Interviewer: A lysine flanked by tryptophans marks this site on cysteine proteinase inhibitor 1 from kiwifruit, Actinidia chinensis var. chinensis. The binder is an antibody Fv.

The target sequence is: GRKRVAAGGWRPIENLNSAEVQDVAQFAVSEHNKQANDELQYQSVVRGYTQVVAGTNYRLVIAAKDGAVVGNYEAVVWDKPWMHFRNLTSFRKV

The starting design is: VH: QVQLQQWGAGLLKPSETLSLTCAVYGGFDSGSLWSWIRQPPGKGLEWIGEINLKGNTHYNPSLKSRVTMSVDTSKNQFSLKVSSVTAADTAVYFCAREGPFVIGFGVWGKGTTVTVSS VL: QSVLTQPPSASGTPGQRVSISCSGSSSNIGRSFVWWYQQLPGTAPKLLIFGNDERPSGVPDRFSGSKSGTSASLAISGLRSEDEADYYCAAAEDSSKTYVFGTGTKVTVL

Predicted structure:
Amino acid sequence: GRKRVAAGGWRPIENLNSAEVQDVAQFAVSEHNKQANDELQYQSVVRGYTQVVAGTNYRLVIAAKDGAVVGNYEAVVWDKPWMHFRNLTSFRKV
Amino acid sequence: QVQLQQWGAGLLKPSETLSLTCAVYGGFDSGSLWSWIRQPPGKGLEWIGEINLKGNTHYNPSLKSRVTMSVDTSKNQFSLKVSSVTAADTAVYFCAREGPFVIGFGVWGKGTTVTVSS
Amino acid sequence: QSVLTQPPSASGTPGQRVSISCSGSSSNIGRSFVWWYQQLPGTAPKLLIFGNDERPSGVPDRFSGSKSGTSASLAISGLRSEDEADYYCAAAEDSSKTYVFGTGTKVTVL
């Protein structure tokens, strides 16, 4: 089932073009494709937020192509770089 | 539904090594992290550390020099060792699952009481 | 290790509302989601609230959480005898990349 991520305590990401943010966004699309047997093509990060959770919890709105059509998708990724750990916790078209 | 079963020696002498094991039933998955948390008698909870399925660890700095965690994916188990124990290590020790969808400790073992004699 | 401060006890009669505060700092509650755990006597903790104010499946809606600044609160409305337990808040501690727990609150139903 879909998991809700609470509002409050989320901080807007100031630099959407940072290597860290883009790498997480690319992971989200790739992981979604594997899990859903989909073929979305990552385009860019439209907006995003972070939250500390003994790691970083990202909530990103990602532009991705579904064939010729560009759509926006909200992804939530739990990331602990020092643990070499990432988990896509939700992904939905918005 | 994931369940955790834990075991290990409950009575130790000072300077011995505490060793506990947690078996995971119903999903030892890469989307979760696996933790040990302890509770001294009549006191609150203290997070000890976590491990992923690749064996990467992160420990509470207060305990880091004495703590080792490990994982055995062939048996769906993860383990805790605490070296050079003292009476301060007397506690109930819990294994717990962190994640995968709800970030938090959603599944806990029943606890193992460890007593270090004085 | 950092610790989050809670009142040691709280009490009420059946049907009343009880609130439990949790005080931390800018390096933990100020930037982290807050969790709440319920621990019935002789048992392991149970996740009660995650993400500041969300309930896992099976947790009644009379339990609610909130967060403001460096503090958080758990409220129990419609207090019942089975709510008699210890309650712990938790947050991530960003300085050490660890989890820290509150000092605990024993709730007594009179």
């Amino acid at each position: 089932g879909r998991k809700r991520v609470a509002a409050g305590g989320w901080r807007p990401i100031e630099n959407l073009n940072s290597a860290e943010v883009q790498d997480v966004a690319q992971f989200a699309v790739s992981e979604h494709n594997k899990q859903a047997n989909d073929e979305l093509q990552y385009q860019s990060v439209v907006r995003g937020y972070t939250q500390v959770v003994a790691g970083t919890n990202y909530r990103l709105v990602i532009a991705a192509k579904d064939g010729a059509v560009v759509g926006n998708y909200e992804a939530v990724v739990w990331d602990k770089p020092w643990m070499h750990f990432r988990n896509l916790t939700s992904f939905r078209k918005v | 539904q994931v369940q955790l079963q834990q075991w290990g020696a409950g009575l130790l002498k000072p300077s011995e090594t505490l060793s506990l094991t947690c078996a995971v039933y119903g999903g030892f998955d890469s989307g979760s992290l696996w933790s040990w948390i302890r509770q001294p008698p009549g006191k609150g909870l203290e997070w000890i550390g976590e491990i992923n399925l690749k064996g990467n660890t992160h420990y509470n700095p207060s305990l880091k020099s004495r703590v080792t965690m490990s994982v055995d994916t062939s048996k769906n188990q993860f383990s805790l060792k605490v070296s050079s124990v003292t009476a301060a290590d007397t506690a109930v020790y819990f294994c717990a699952r962190e994640g995968p969808f709800v970030i938090g400790f959603g599944v806990w073992g029943k606890g193992t009481t460890v007593t270090v004699s004085s | 290790q950092s610790v989050l401060t809670q009142p040691p006890s709280a009490s009420g009669t059946p049907g009343q509302r009880v609130s439990i505060s949790c005080s931390g700092s800018s390096s933990n509650i100020g930037r982290s989601f807050v969790w709440w755990y319920q621990q019935l006597p002789g048992t392991a903790p149970k996740l009660l609230i995650f993400g500041n104010d969300e309930r896992p499946s099976g947790v009644p809606d009379r339990f609610s959480g909130s967060k403001s600044g460096t503090s958080a609160s758990l409220a129990i409305s419609g207090l019942r005898s089975e709510d008699e337990a210890d309650y712990y808040c938790a947050a991530a501690e960003d300085s050490s990349k660890t989890y820290v727990f509150g000092t605990g609150t024993k709730v007594t139903v009179l």

How should we read the comparisons?

Designer: Every structure and every change in binding comes from a model's prediction of the interface, not from measurement. Binder residues carry HC or LC for heavy or light chain, and unprefixed residues are the target's. Numbering runs sequentially along each chain, without an antibody scheme.

Interviewer: What does LC Y99L, in CDR-L3, do?

Designer: Predicted binding is about the same, so the start remains the running best. LC Tyr99 hydrogen bonds to the Val53 backbone and rests against Val53 and Ala54. Leucine has no hydroxyl and keeps only the Ala54 contact, which suggests that this hydrogen bond is dispensable.

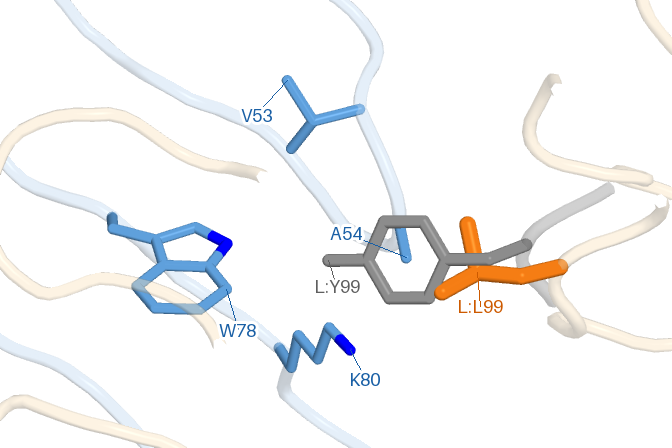
LC Y99L is shown near Val53, Ala54, Trp78 and Lys80, with the old side chain gray, the new one orange and target residues blue. Here and below, any dashes link polar atoms that lie close in one sampled model; the text goes by what most predictions agree on, which may be fewer bonds.

Interviewer: And HC N56Y, in CDR-H2?

Designer: It gives a slight predicted gain and becomes the running best. Both side chains lie against Met83 and His84, but a broad aromatic ring probably covers them better than a small amide. Nearby, HC Asn52 also settles against Met83, while LC Ser32 meets Val52.

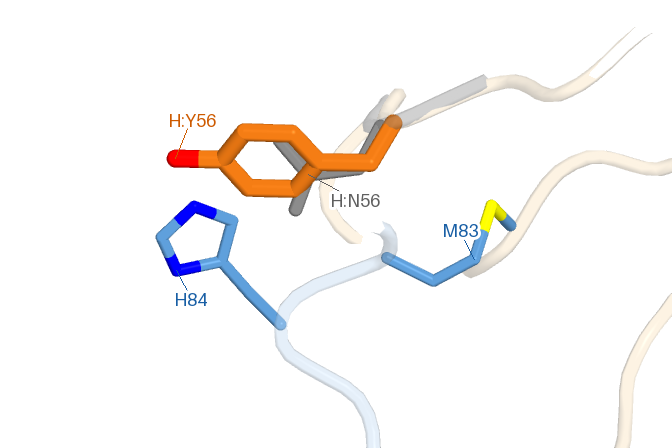
HC N56Y is shown beside Met83 and His84.

Interviewer: How does HC I103A, in CDR-H3, fare?

Designer: It performs about equally in silico and is not kept. Isoleucine touches Val53, Asn57 and Trp78, and alanine still reaches Val53 and Trp78. Some light chain contacts with Val52 also go. The bulk of isoleucine seems unnecessary here.

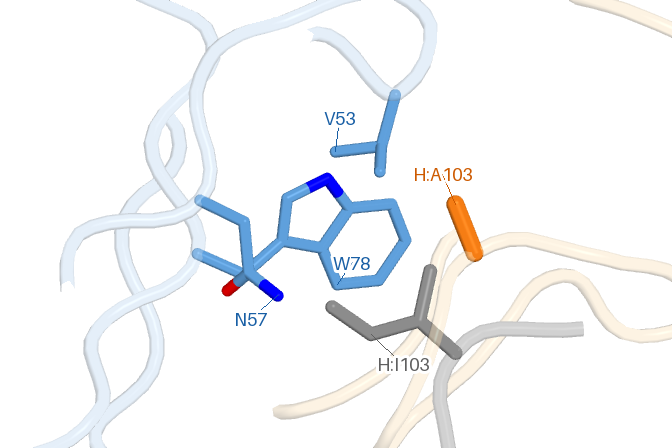
HC I103A is shown with Val53, Asn57 and Trp78.

Interviewer: What about HC L33N, in CDR-H1?

Designer: That substitution is predicted to impair binding, so leucine stays. It nestles against Trp78, Lys80 and Phe85 on the target's strands, whereas asparagine retains only Phe85. The backbone hydrogen bonds from HC Gly31 and HC Pro100 to Asn87 disappear too. A polar amide is probably a poor match for aromatic rings and the hydrocarbon stem of a lysine.

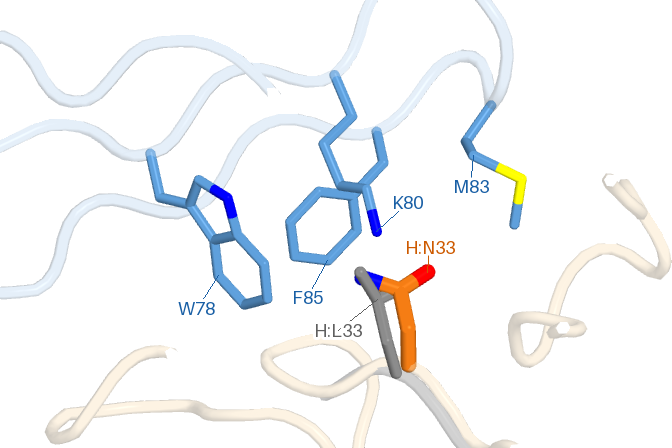
HC L33N is shown among Trp78, Lys80, Met83 and Phe85.

Interviewer: Suppose HC Y56N is paired with LC D94L, in CDR-L3?

Designer: Predicted binding hardly moves, and the running best stands. The restored asparagine still meets Met83 and His84, and LC Leu94 touches Val52 as the aspartate did. Either the tyrosine's edge is too small to show or the leucine offsets its removal; the pair cannot tell us which.

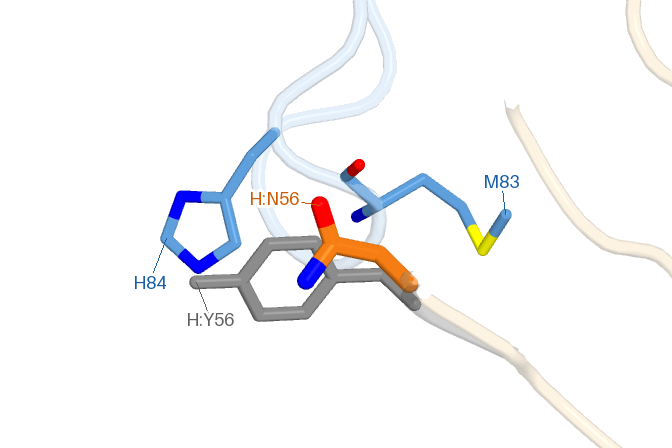
HC Y56N is shown next to Met83 and His84.

Interviewer: What happens with HC N52S in CDR-H2 plus HC P100T in CDR-H3?

Designer: This variant is a poorer predicted binder and is set aside. HC Asn52 hydrogen bonds to the Met83 backbone, while the shorter serine only grazes that residue. HC Thr100 touches Thr89 but lacks the proline's backbone hydrogen bond to Asn87. The loop also rearranges, with HC Phe101 gaining contacts as HC Ile103 leaves Val53 and Trp78. Lost hydrogen bonds are a plausible cause, but neither substitution can be blamed alone.

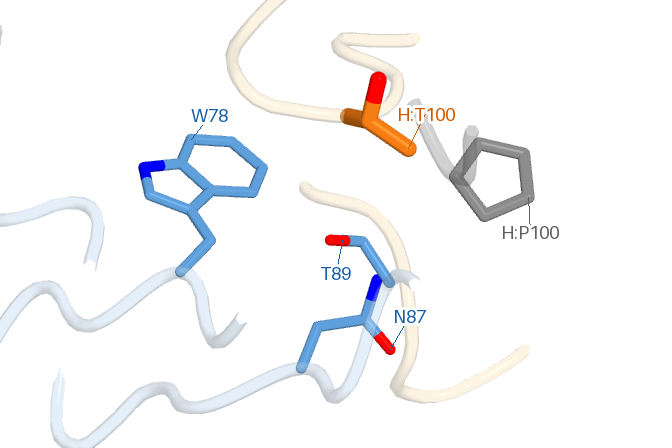
HC P100T is shown with Trp78, Asn87 and Thr89, with the old binder laid onto the new pose.

Interviewer: And HC E50L, in CDR-H2?

Designer: Predicted binding is weaker, so glutamate is retained. HC Glu50 forms a salt bridge with Lys80 and leans on Met83. Leucine preserves the Met83 contact but cannot pair with the charge, which likely explains the loss. The hydrogen bond from HC Gly31 to Asn87 goes as well.

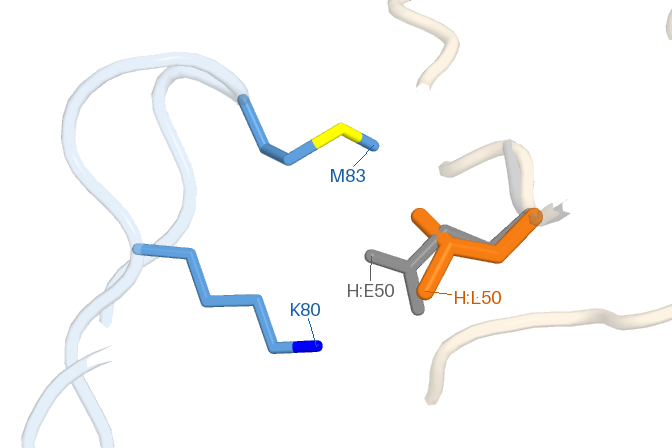
HC E50L is shown beside Lys80 and Met83.

Interviewer: What comes of HC G31S in CDR-H1 together with LC A92W in CDR-L3?

Designer: The pair is predicted to improve binding, and both enter the running best. LC Ala92 touches Val52, Val53 and Ala54. Tryptophan gives up Val52 but keeps the others, reaches Trp82 and hydrogen bonds to the Val53 backbone. HC Ser31 loses the glycine's bond to Asn87 and only brushes Trp78, Phe85 and Asn87. A large ring spanning the target's loop and helix is an appealing explanation, though no variant isolates it.

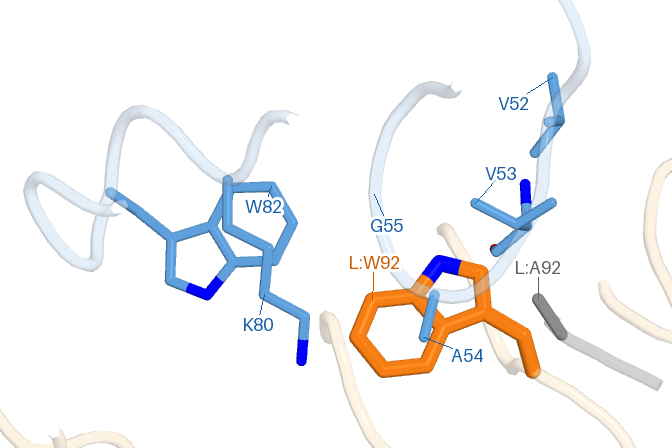
LC A92W is shown with Val52, Val53, Ala54 and Trp82.

Interviewer: How about HC F101P and HC I103P in CDR-H3, with LC F33V in CDR-L1 and LC Y99W?

Designer: Together they leave predicted binding about level, and none is adopted from this variant. HC Phe101 has no consistent contact, and its replacement merely skims Thr89. HC Pro103 keeps Val53 and Trp78, and LC Trp99 keeps Ala54. LC Val33 holds on to Gln51, trading the phenylalanine's Val53 contact for a backbone hydrogen bond with Val52. Much the same surface stays covered, although opposing effects could be hidden.

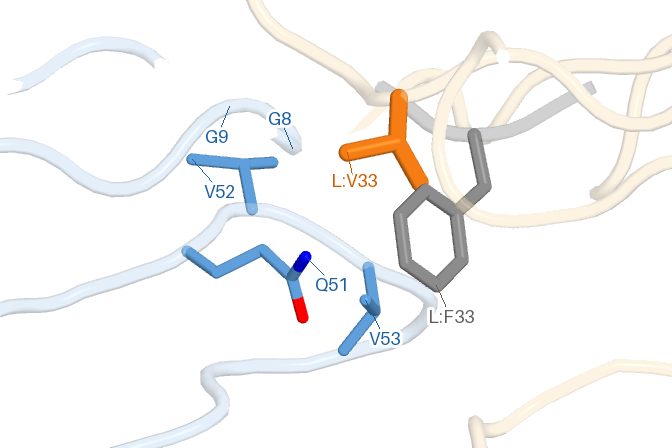
LC F33V is shown near Gly8, Gln51, Val52 and Val53.

Interviewer: And just HC I103P with LC F33V?

Designer: Again there is no appreciable predicted change, so the running best stays. Proline takes over the isoleucine's contacts with Val53 and Trp78, while LC Val33 touches Gly8 and Val53 instead of Gln51 and Val53. Both positions appear to accept a smaller nonpolar residue.

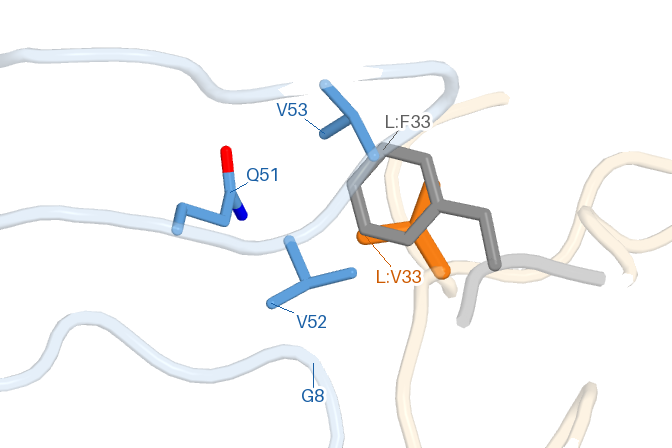
LC F33V is shown alongside Gly8, Gln51, Val52 and Val53.

Interviewer: What of HC S32Y in CDR-H1, combined with HC G99E, HC F101P and HC I103P in CDR-H3?

Designer: This variant slightly outperforms the running best in silico and replaces it. HC Pro101 now lies against Arg2, Lys3 and Val5 near the target's amino terminus, and its backbone hydrogen bonds to Asn57. HC Pro103 keeps Val53 and Trp78, while HC Pro100 gains Trp78 and HC Val102 gains Ala6. HC Tyr32 only grazes Phe85, and HC Glu99 only grazes Trp78, like their predecessors. Prolines may stiffen the loop in a useful shape, but both also appeared in a neutral variant, so the credit belongs to the combination.

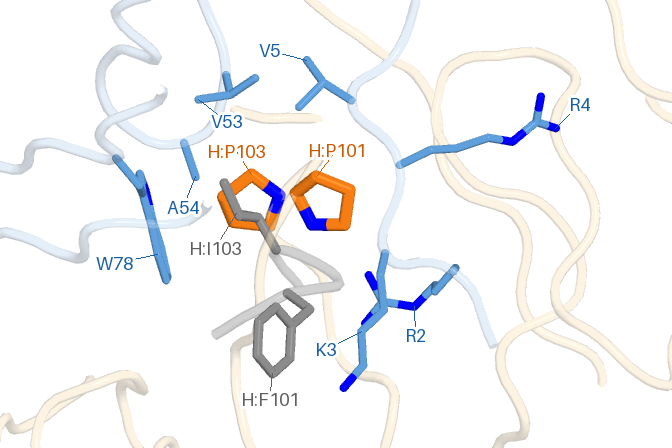
HC I103P and HC F101P are shown with Arg2, Lys3, Val5, Val53 and Trp78.

Interviewer: What does HC E50D do?

Designer: It brings a predicted loss and is dropped. Aspartate keeps both the Lys80 salt bridge and the Met83 contact, so the local contacts do not explain the result. Elsewhere, HC Asn52 loses its hydrogen bond to the His84 backbone, HC Val102 leaves Ala6, and LC Glu54 loses its salt bridge with Arg4. Perhaps the shorter acid reaches Lys80 only by shifting the interface. Taken with the leucine variant, this suggests that both charge and length matter.

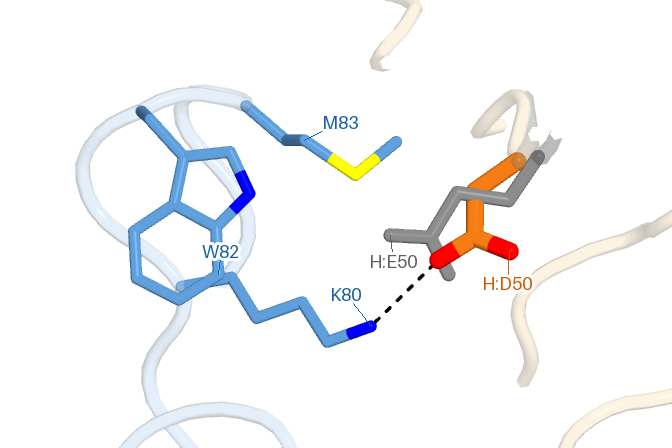
HC E50D is shown near Lys80, Trp82 and Met83.

Interviewer: And HC E99D with LC F33N?

Designer: The pair underperforms in silico, so neither is kept. HC Asp99 loses the glutamate's faint touch on Trp78. LC Phe33 rests against Ala6, Gln51 and Val53, whereas asparagine hydrogen bonds to the backbones of Gly8 and Val52. HC Glu98 also parts from Trp78, and the Arg4 salt bridge breaks. Since valine was tolerated at LC position 33, polar bonds may be a poor exchange for nonpolar contact there, but the aspartate could also be responsible.

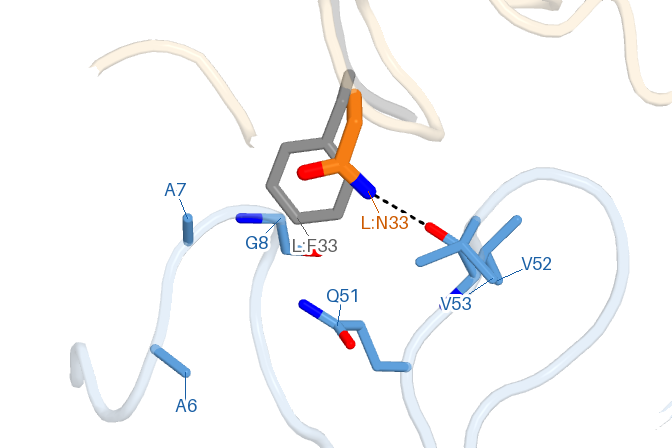
LC F33N is shown among Ala6, Gly8, Gln51, Val52 and Val53.

Interviewer: How does the framework substitution LC F50I fare?

Designer: Predicted binding is essentially unchanged, and phenylalanine stays. It contacts Arg2, while isoleucine contacts Lys3. HC Glu99 gains a salt bridge with Lys3 as LC Glu54 loses its own with Arg4, so this basic segment may simply be swapping partners.

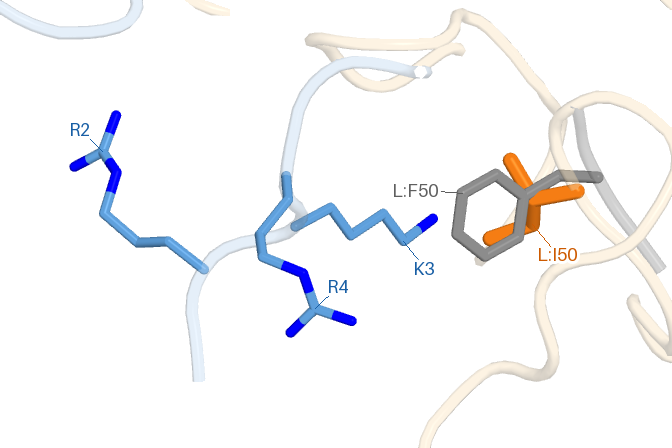
LC F50I is shown beside Arg2, Lys3 and Arg4.

Interviewer: Which design is best overall?

Designer: The one carrying HC G31S, S32Y, N56Y, G99E, F101P and I103P, plus LC A92W. It is a far better predicted binder than the start, and its interface is modelled with confidence.

Its sequence is: VH: QVQLQQWGAGLLKPSETLSLTCAVYGGFDSSYLWSWIRQPPGKGLEWIGEINLKGYTHYNPSLKSRVTMSVDTSKNQFSLKVSSVTAADTAVYFCAREEPPVPGFGVWGKGTTVTVSS VL: QSVLTQPPSASGTPGQRVSISCSGSSSNIGRSFVWWYQQLPGTAPKLLIFGNDERPSGVPDRFSGSKSGTSASLAISGLRSEDEADYYCAAWEDSSKTYVFGTGTKVTVL

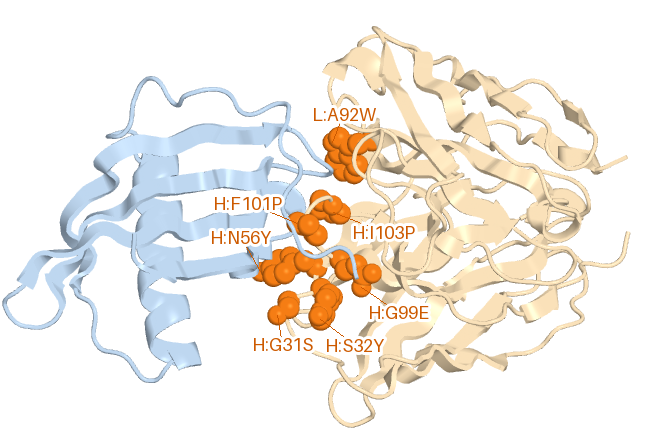
The whole final complex is shown with the target pale blue, the binder pale orange and the side chains that differ from the start as orange spheres.

Interviewer: So what does this target want from a binder?

Designer: The predictions favor acidic partners for Lys80, surrounded by nonpolar contact. HC Glu50 and HC Glu98 supply the charge, while HC Leu33 covers Trp78, Lys80 and Phe85. They slightly favor an aromatic ring at HC position 56, over Met83 and His84. As parts of combinations, they favor LC Trp92 between Val53 and Trp82, and a proline-rich CDR-H3 reaching the target's amino terminus.

They argue against a neutral or shorter replacement for HC Glu50 and a polar amide at HC position 33. With less certainty, because the evidence comes from paired substitutions, they favor keeping HC Asn52 for its hydrogen bonds to the target's backbone, along with HC Pro100 and a nonpolar residue at LC position 33. HC position 103 and LC positions 50 and 99 look more forgiving, accepting the other hydrophobic side chains tried.